# Fitting a minibinder to a bacterial cupin

A lone histidine stands among the strand residues of the binding site on this target, a bacterial cupin domain-containing protein. A 78-residue minibinder meets the site mainly through its first and third helices. All structures here are models, and every binding outcome is predicted from them rather than measured.

Target: MSQKLFSKSLMIAAAVLANAASAQHCDHGGHDMVTQINGHVPPGKVASLVDVTVMLDTILPDGNRMLVTKGTRRAGTRVGIHIHEYGGHTCVMSGSITDFVEGHDPGLFPADSCYYMPANTPMTAANLGTQDAVLIDTFVLPPDAEPITIIETCATE

Starting binder: MERDRRKDLLFVAYFVFSQSSDYFEGNDDRDKFYDALMRFIKAIENGDDDDEKLKKLFRRFVYYFGKFLLLLRKNPWF

Modelled complex:
């Protein structure tokens, strides 16, 4: 008779993004300063997505969790530098995103395009335009995995 | 609410497929994803009111969408 919390809360997704400063994702001992992608500080003011909703969160027959979230990246902002341990995809529904990925040239993704978020690779996504960007993120994860691990906040402590 | 969410999911799935499908010509998971996506879209467009059929089509769509996303994870070049 376990009463699991079955309701998907907008705050769960927002809390995950807002809690990017988790110390358990950082190595303070001899850790590198994670403030740069390809040797440069990415443009954009660090901020969380707003208006975040969970569109789908389910366990597939193969045991993987499929998670789809929608959110808004305000103009002039970026997410903190992070990794996706299991990768993911972002589709730009409106506005545009500039994607910065370690080891790759920046990519500009307008509305109606999607980009890949490679696994275990430092990256960030910045809205360098003048309009807010509406994004839909898709993930296939182990059931208890987090979709994102922020690594930049450790460098700013 | 549910209609808007469903429309967004189908739109995303279609864009992900359309942008990447050339990389996976002949791949079984690509073809199964497209089939599952089109069958679900067609059922909705035809006004199918059989809830159990729609649930089965949606589950199949979501499953093969997930498998296609795993395929993309392995091939980041599209």
């Amino acid at each position: 008779m376990s009463q699991k919390l079955f309701s998907k809360s907008l705050m769960i997704a927002a809390a995950v993004l807002a809690n990017a400063a988790s110390a358990q994702h950082c190595d303070h001992g001899g850790h590198d300063m994670v403030t740069q992608i390809n040797g440069h500080v990415p443009p954009g003011k660090v901020a969380s997505l707003v208006d975040v909703t969970v569109m789908l969160d389910t366990i597939l027959p193969d045991g993987n969790r499929m998670l789809v979230t929608k959110g808004t990246r305000r103009a002039g902002t970026r997410v903190g530098i992070h990794i996706h341990e299991y990768g993911g995809h972002t589709c730009v529904m409106s506005g545009s995103i500039t994607d910065f990925v370690e080891g790759h040239d920046p990519g500009l993704f307008p509305a109606d395009s999607c980009y890949y978020m490679p696994a275990n690779t430092p990256m960030t996504a910045a809205n360098l335009g003048t309009q807010d960007a509406v994004l839909i993120d898709t993930f296939v994860l182990p059931p208890d995995a987090e979709p994102i691990t922020i690594i930049e906040t450790c460098a700013t402590e | 609410m549910e209609r808007d969410r469903r429309k967004d999911l189908l739109f995303v799935a279609y864009f992900v497929f359309s942008q990447s499908s050339d990389y996976f010509e002949g791949n079984d998971d690509r073809d199964k994803f497209y089939d599952a996506l089109m069958r679900f879209i067609k059922a909705i467009e035809n006004g199918d009111d059989d809830d159990e059929k729609l649930k089965k089509l949606f589950r199949r769509f979501v499953y093969y969408f997930g498998k296609f996303l795993l395929l993309l994870r392995k091939n980041p070049w599209f």

Each trial alters the current lead, initially the starting binder, and is compared with it.

## Trial 1: Leu9Phe

Leu9Phe is predicted to destabilize the complex. In helix 1, the leucine rests on target Met55 and Val68. The ring keeps both and adds Leu56, so the contacts do not explain the setback. The swap is dropped.

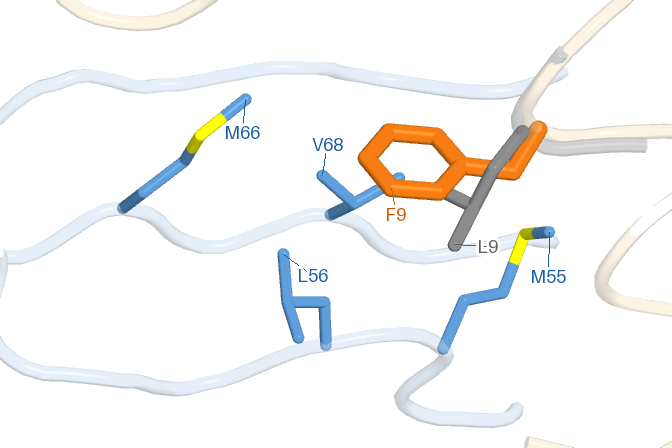
Leu9Phe near target Met55, Leu56 and Val68, with the old side chain gray, the new one orange and target residues blue. The close-ups each come from a single predicted structure, whose polar contacts are dashed; the text follows the consensus of the predictions, so the two can differ.

## Trial 2: Gln19Tyr/Gly66Trp

Predicted affinity decreases sharply with Gln19Tyr/Gly66Trp. Tyrosine moves to target Asp112, losing glutamine's hydrogen bond to the Cys114 backbone. In helix 3, tryptophan presses on target Leu60, Asp62, Met66 and Val140, where glycine made little contact. Helix 1 sheds other contacts too. Either the lost bond or the added bulk could be responsible, and neither swap is kept.

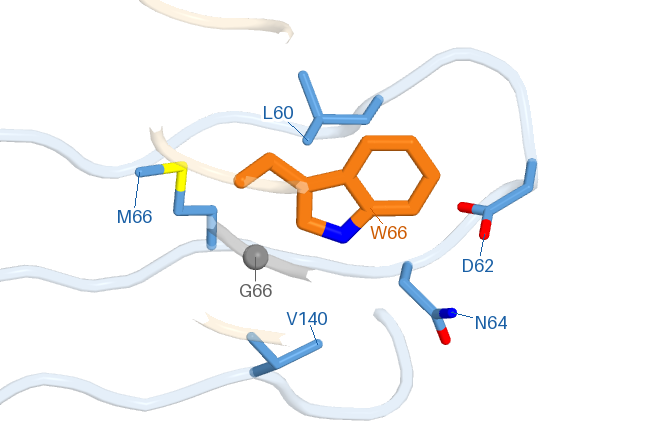
Gly66Trp among target Leu60, Asp62, Met66 and Val140.

## Trial 3: Arg73Phe

With Arg73Phe, predicted binding is greatly reduced. The helix 3 arginine lies against target Tyr86 and hydrogen-bonds to the backbones of Tyr86 and Val140. A phenyl ring cannot donate such bonds, which may explain why no reliable bound arrangement emerges. Arginine stays.

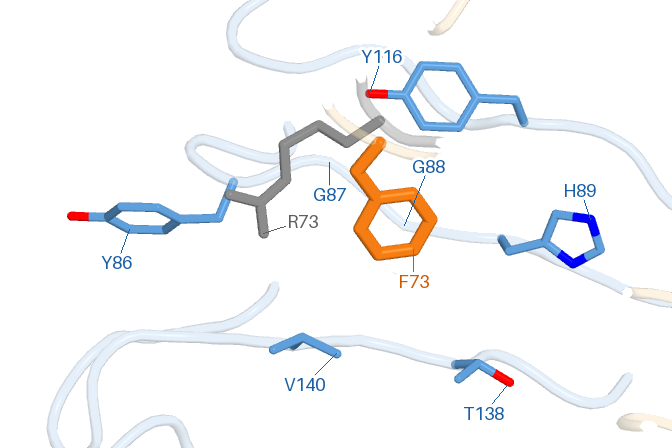
Arg73Phe near target Tyr86, His89 and Val140.

## Trial 4: Val12Leu

Val12Leu is predicted to destabilize the complex severely. Valine sits against target Cys91 and Ile136, and leucine also reaches Thr138. However, binder Asp8 leaves Ile136 and binder Gln19 loses its bond to the target backbone, suggesting that the longer side chain displaces helix 1. Valine is retained.

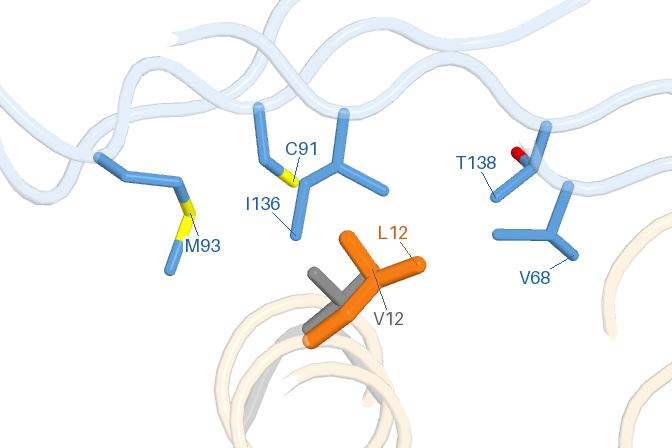
Val12Leu beside target Cys91, Ile136 and Thr138.

## Trial 5: Arg5Trp/Asp8Trp

Arg5Trp/Asp8Trp lowers predicted affinity. Trp5 still touches target Met55 but lacks arginine's hydrogen bond to its backbone. Trp8 covers target Lys70, Met93, Val134 and Ile136, at the cost of the salt bridge to Lys70. Broader packing apparently fails to repay the polar losses, and the pair is discarded.

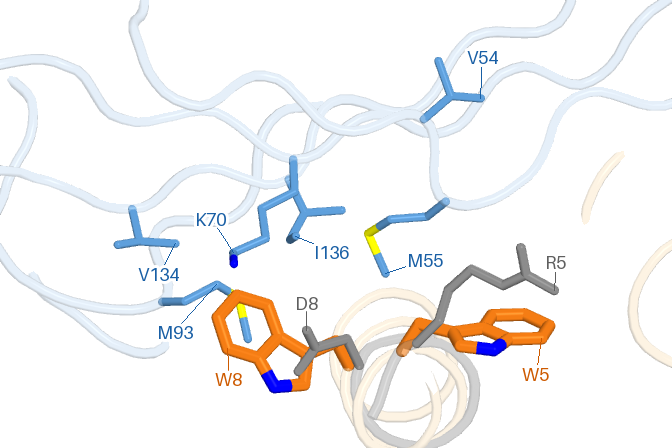
Arg5Trp/Asp8Trp with target Met55, Lys70, Met93 and Ile136.

## Trial 6: Arg73Tyr/Pro76Glu

Predicted binding is much reduced by Arg73Tyr/Pro76Glu, and the model cannot place the binder confidently. A tyrosine hydroxyl is probably a poor substitute for arginine's branched donor group. The second swap also removes a loop proline that lies on target Tyr116, so the blame cannot be divided. Neither is adopted.

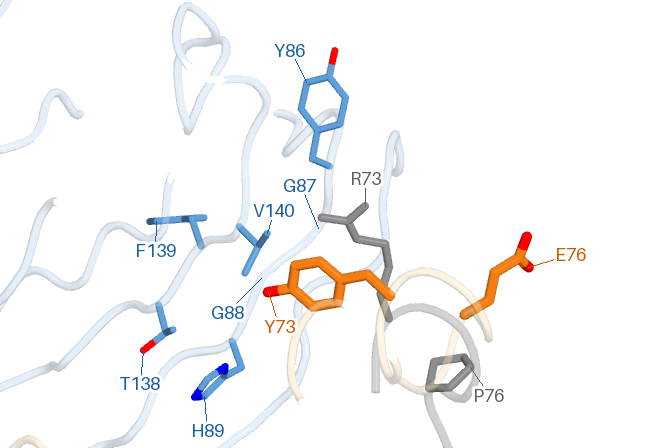
Arg73Tyr/Pro76Glu near target Tyr86, His89 and Val140.

## Trial 7: Arg73Leu

For Arg73Leu, predicted affinity decreases steeply, again without a dependable bound structure. Aliphatic and aromatic replacements fare alike, pointing to a need for arginine's reach and its hydrogen bonds to the target backbone. The current lead stands.

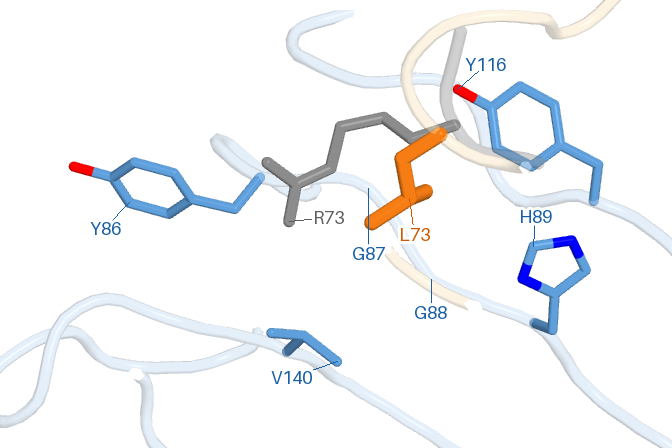
Arg73Leu near target Tyr86, Tyr116 and Val140.

## Trial 8: Phe15Val

Phe15Val is predicted to stabilize the complex. The phenylalanine lies against target Asp112, whereas valine contacts Ser113 and Cys114. Binder Phe11 now meets Asp112, and binder Phe65 reaches target Thr138. Removing the ring may let both helices settle more closely. This variant becomes the current lead.

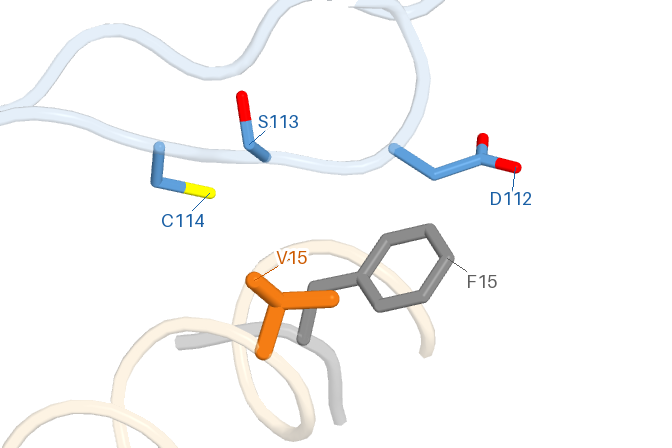
Phe15Val beside target Asp112, Ser113 and Cys114.

## Trial 9: Phe65Met/Phe78Arg

Predicted binding is reduced with Phe65Met/Phe78Arg. Methionine keeps the helix 3 contact with target Met66 but loses Thr138. At the binder's C-terminus, a ring that only grazes target Tyr116 gives way to an arginine paired with target Asp99. That salt bridge, probably exposed to water, may not offset the thinner packing. Both swaps are dropped.

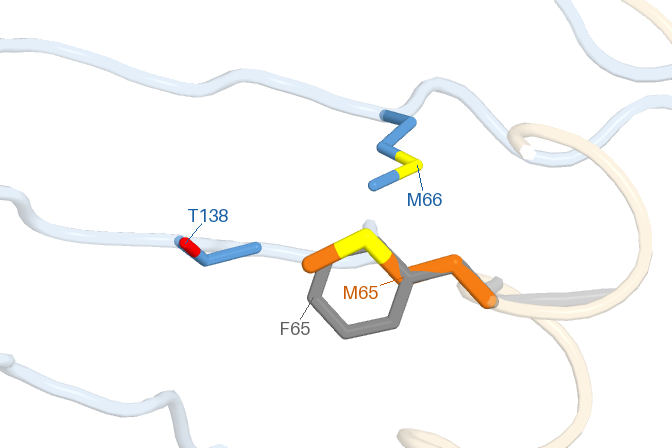
Phe65Met next to target Met66 and Thr138.

## Trial 10: Tyr63Asp/Phe78Tyr

Predicted affinity increases with Tyr63Asp/Phe78Tyr. The smaller aspartate keeps target Pro61 but releases Asp62, while Tyr78 settles against target Tyr116. Binder Arg59 also gains hydrogen bonds to target Thr58 and the Ile59 backbone. The benefit could come from either location, and both swaps enter the current lead.

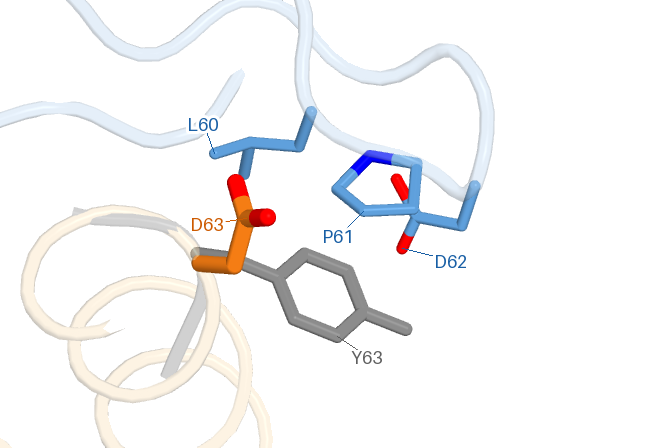
Tyr63Asp beside target Leu60, Pro61 and Asp62.

## Trial 11: Leu72His

Leu72His leaves predicted binding essentially unchanged. Leucine simply leans on target His89, whereas histidine also hydrogen-bonds to it and engages Tyr116. The cost of stripping water from a polar ring may cancel these gains. Leucine remains.

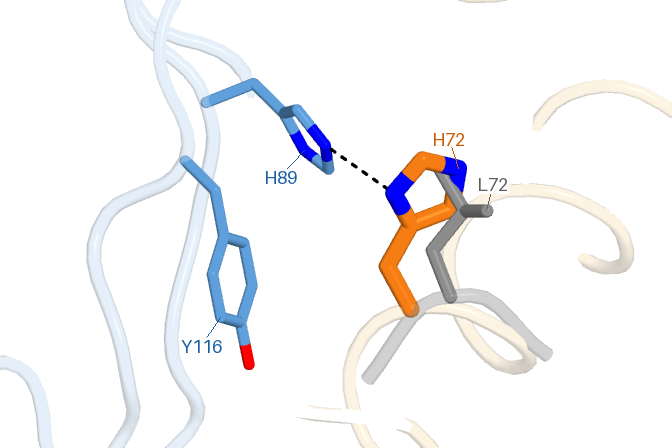
Leu72His with target His89 and Tyr116.

## Trial 12: Arg5Lys/Phe11Tyr

Arg5Lys/Phe11Tyr makes little difference to predicted affinity. Arg5 only brushes the target in the current lead, and lysine bonds to the target's Val54 backbone. Tyr11 preserves packing on target Met93 and Asp112 and adds a hydrogen bond to the latter, while binder Leu9 loses target Met55. These conservative swaps are not carried forward.

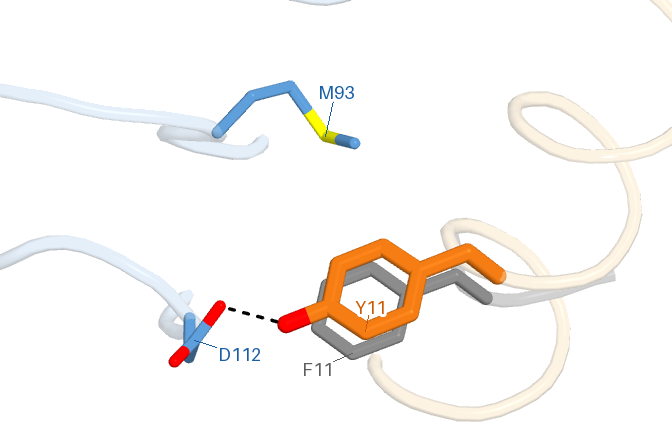
Phe11Tyr against target Met93 and Asp112.

## Trial 13: Phe11Ala/Val16Met

Phe11Ala/Val16Met is predicted to destabilize the complex badly, and no trustworthy docked structure results. Alanine removes the ring covering target Met93 and Asp112, while methionine lengthens a side chain already touching target Cys114. A gap, crowding or both could be the cause. The pair is rejected.

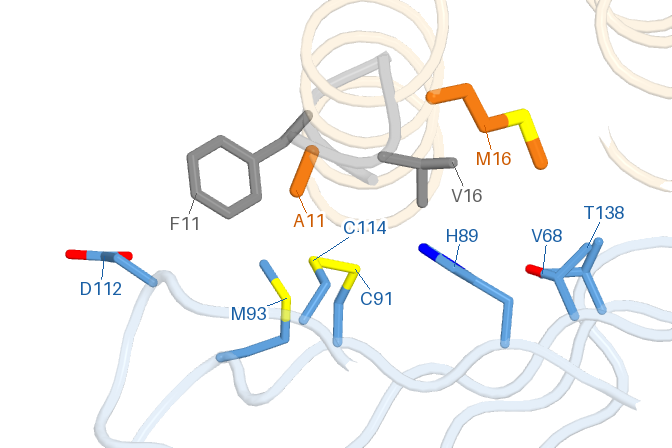
Phe11Ala/Val16Met near target Cys91, Met93, Asp112 and Cys114.

## Trial 14: Pro76Tyr

Predicted binding holds about level with Pro76Tyr. In this background neither residue makes lasting contact with the target, so the ring seems to have little to contribute from this loop. Proline is kept.

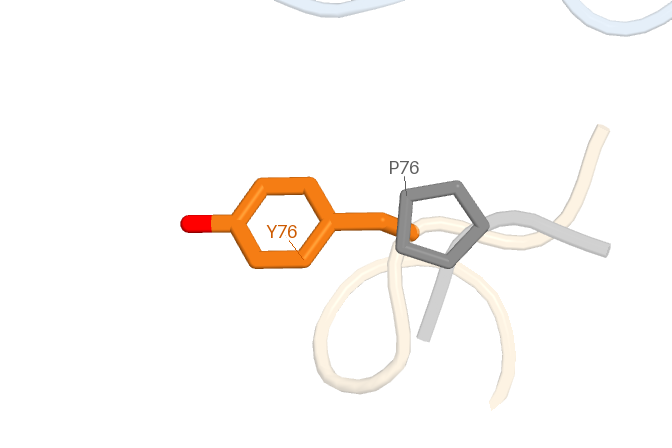
Pro76Tyr, with no target residue close enough to be drawn.

## Trial 15: Leu9Phe/Val16Ile

Leu9Phe/Val16Ile improves predicted binding. Phe9 trades target Met55 for Leu56 and keeps Val68. Isoleucine extends valine's contact with target Cys114 to His89 and Cys91, plausibly filling spare room. Since Leu9Phe alone was unfavorable earlier, it is tempting to credit Ile16, but the background has changed and Val16Ile is not tested alone. Both join the current lead.

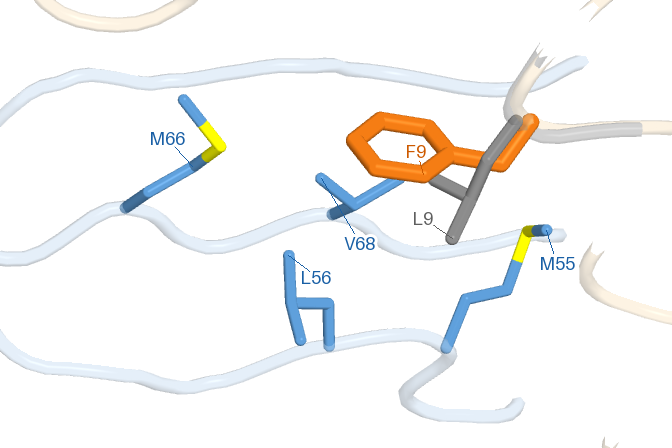
Leu9Phe near target Met55, Leu56, Met66 and Val68.

## Trial 16: Val15Ala

With Val15Ala, predicted affinity barely moves. Alanine gives up valine's packing on target Ser113 and only skims Cys114. The earlier gain at this position therefore probably owes more to removing phenylalanine than to valine's own contacts. Valine stays.

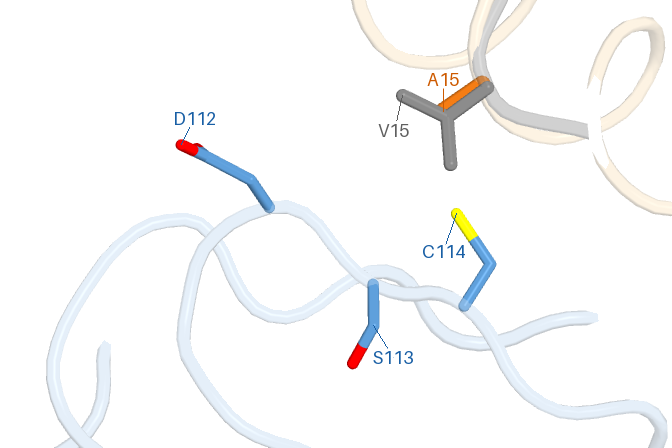
Val15Ala beside target Asp112, Ser113 and Cys114.

## What the target asks of a binder

The best design comes from trial 15 and carries Leu9Phe/Phe15Val/Val16Ile/Tyr63Asp/Phe78Tyr. Its interface is modeled with confidence, and its predicted binding is far better than the starting binder's.

Final binder: MERDRRKDFLFVAYVIFSQSSDYFEGNDDRDKFYDALMRFIKAIENGDDDDEKLKKLFRRFVDYFGKFLLLLRKNPWY

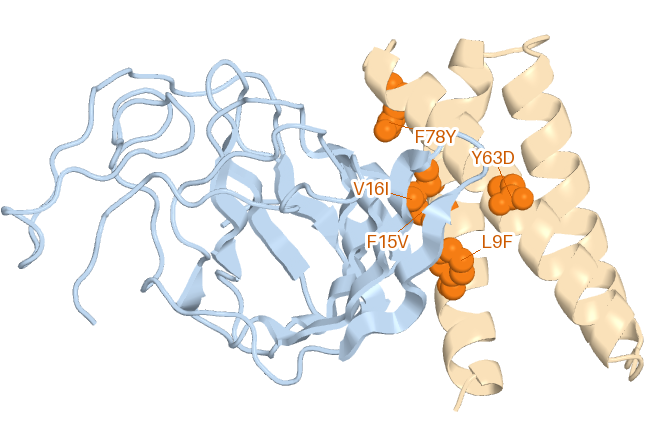
The final complex, with the target pale blue, the binder pale orange and side chains that differ from the start as orange spheres.

The predictions favor a closely fitted hydrophobic face secured by polar anchors. The clearest anchor is binder Arg73, bonded to the backbones of target Tyr86 and Val140. Binder Asp8, paired with target Lys70, and binder Gln19, bonded to the target's Cys114 backbone, also appear worth keeping, though each is changed only alongside another swap.

Along binder helix 1, the models prefer valine at 12, against target Cys91 and Ile136, and a small side chain at 15. Evidence from paired swaps supports an aromatic ring at 11 over target Met93, and isoleucine at 16 together with phenylalanine at 9. Further along the binder, it supports phenylalanine at 65 on target Met66 and Thr138, and aspartate at 63 together with tyrosine at 78.

The predictions argue against replacing Arg73, lengthening binder position 12, or trading polar anchors for large rings. Extra contacts and hydrogen bonds alone do not reliably raise predicted affinity when they come at the expense of the existing fit.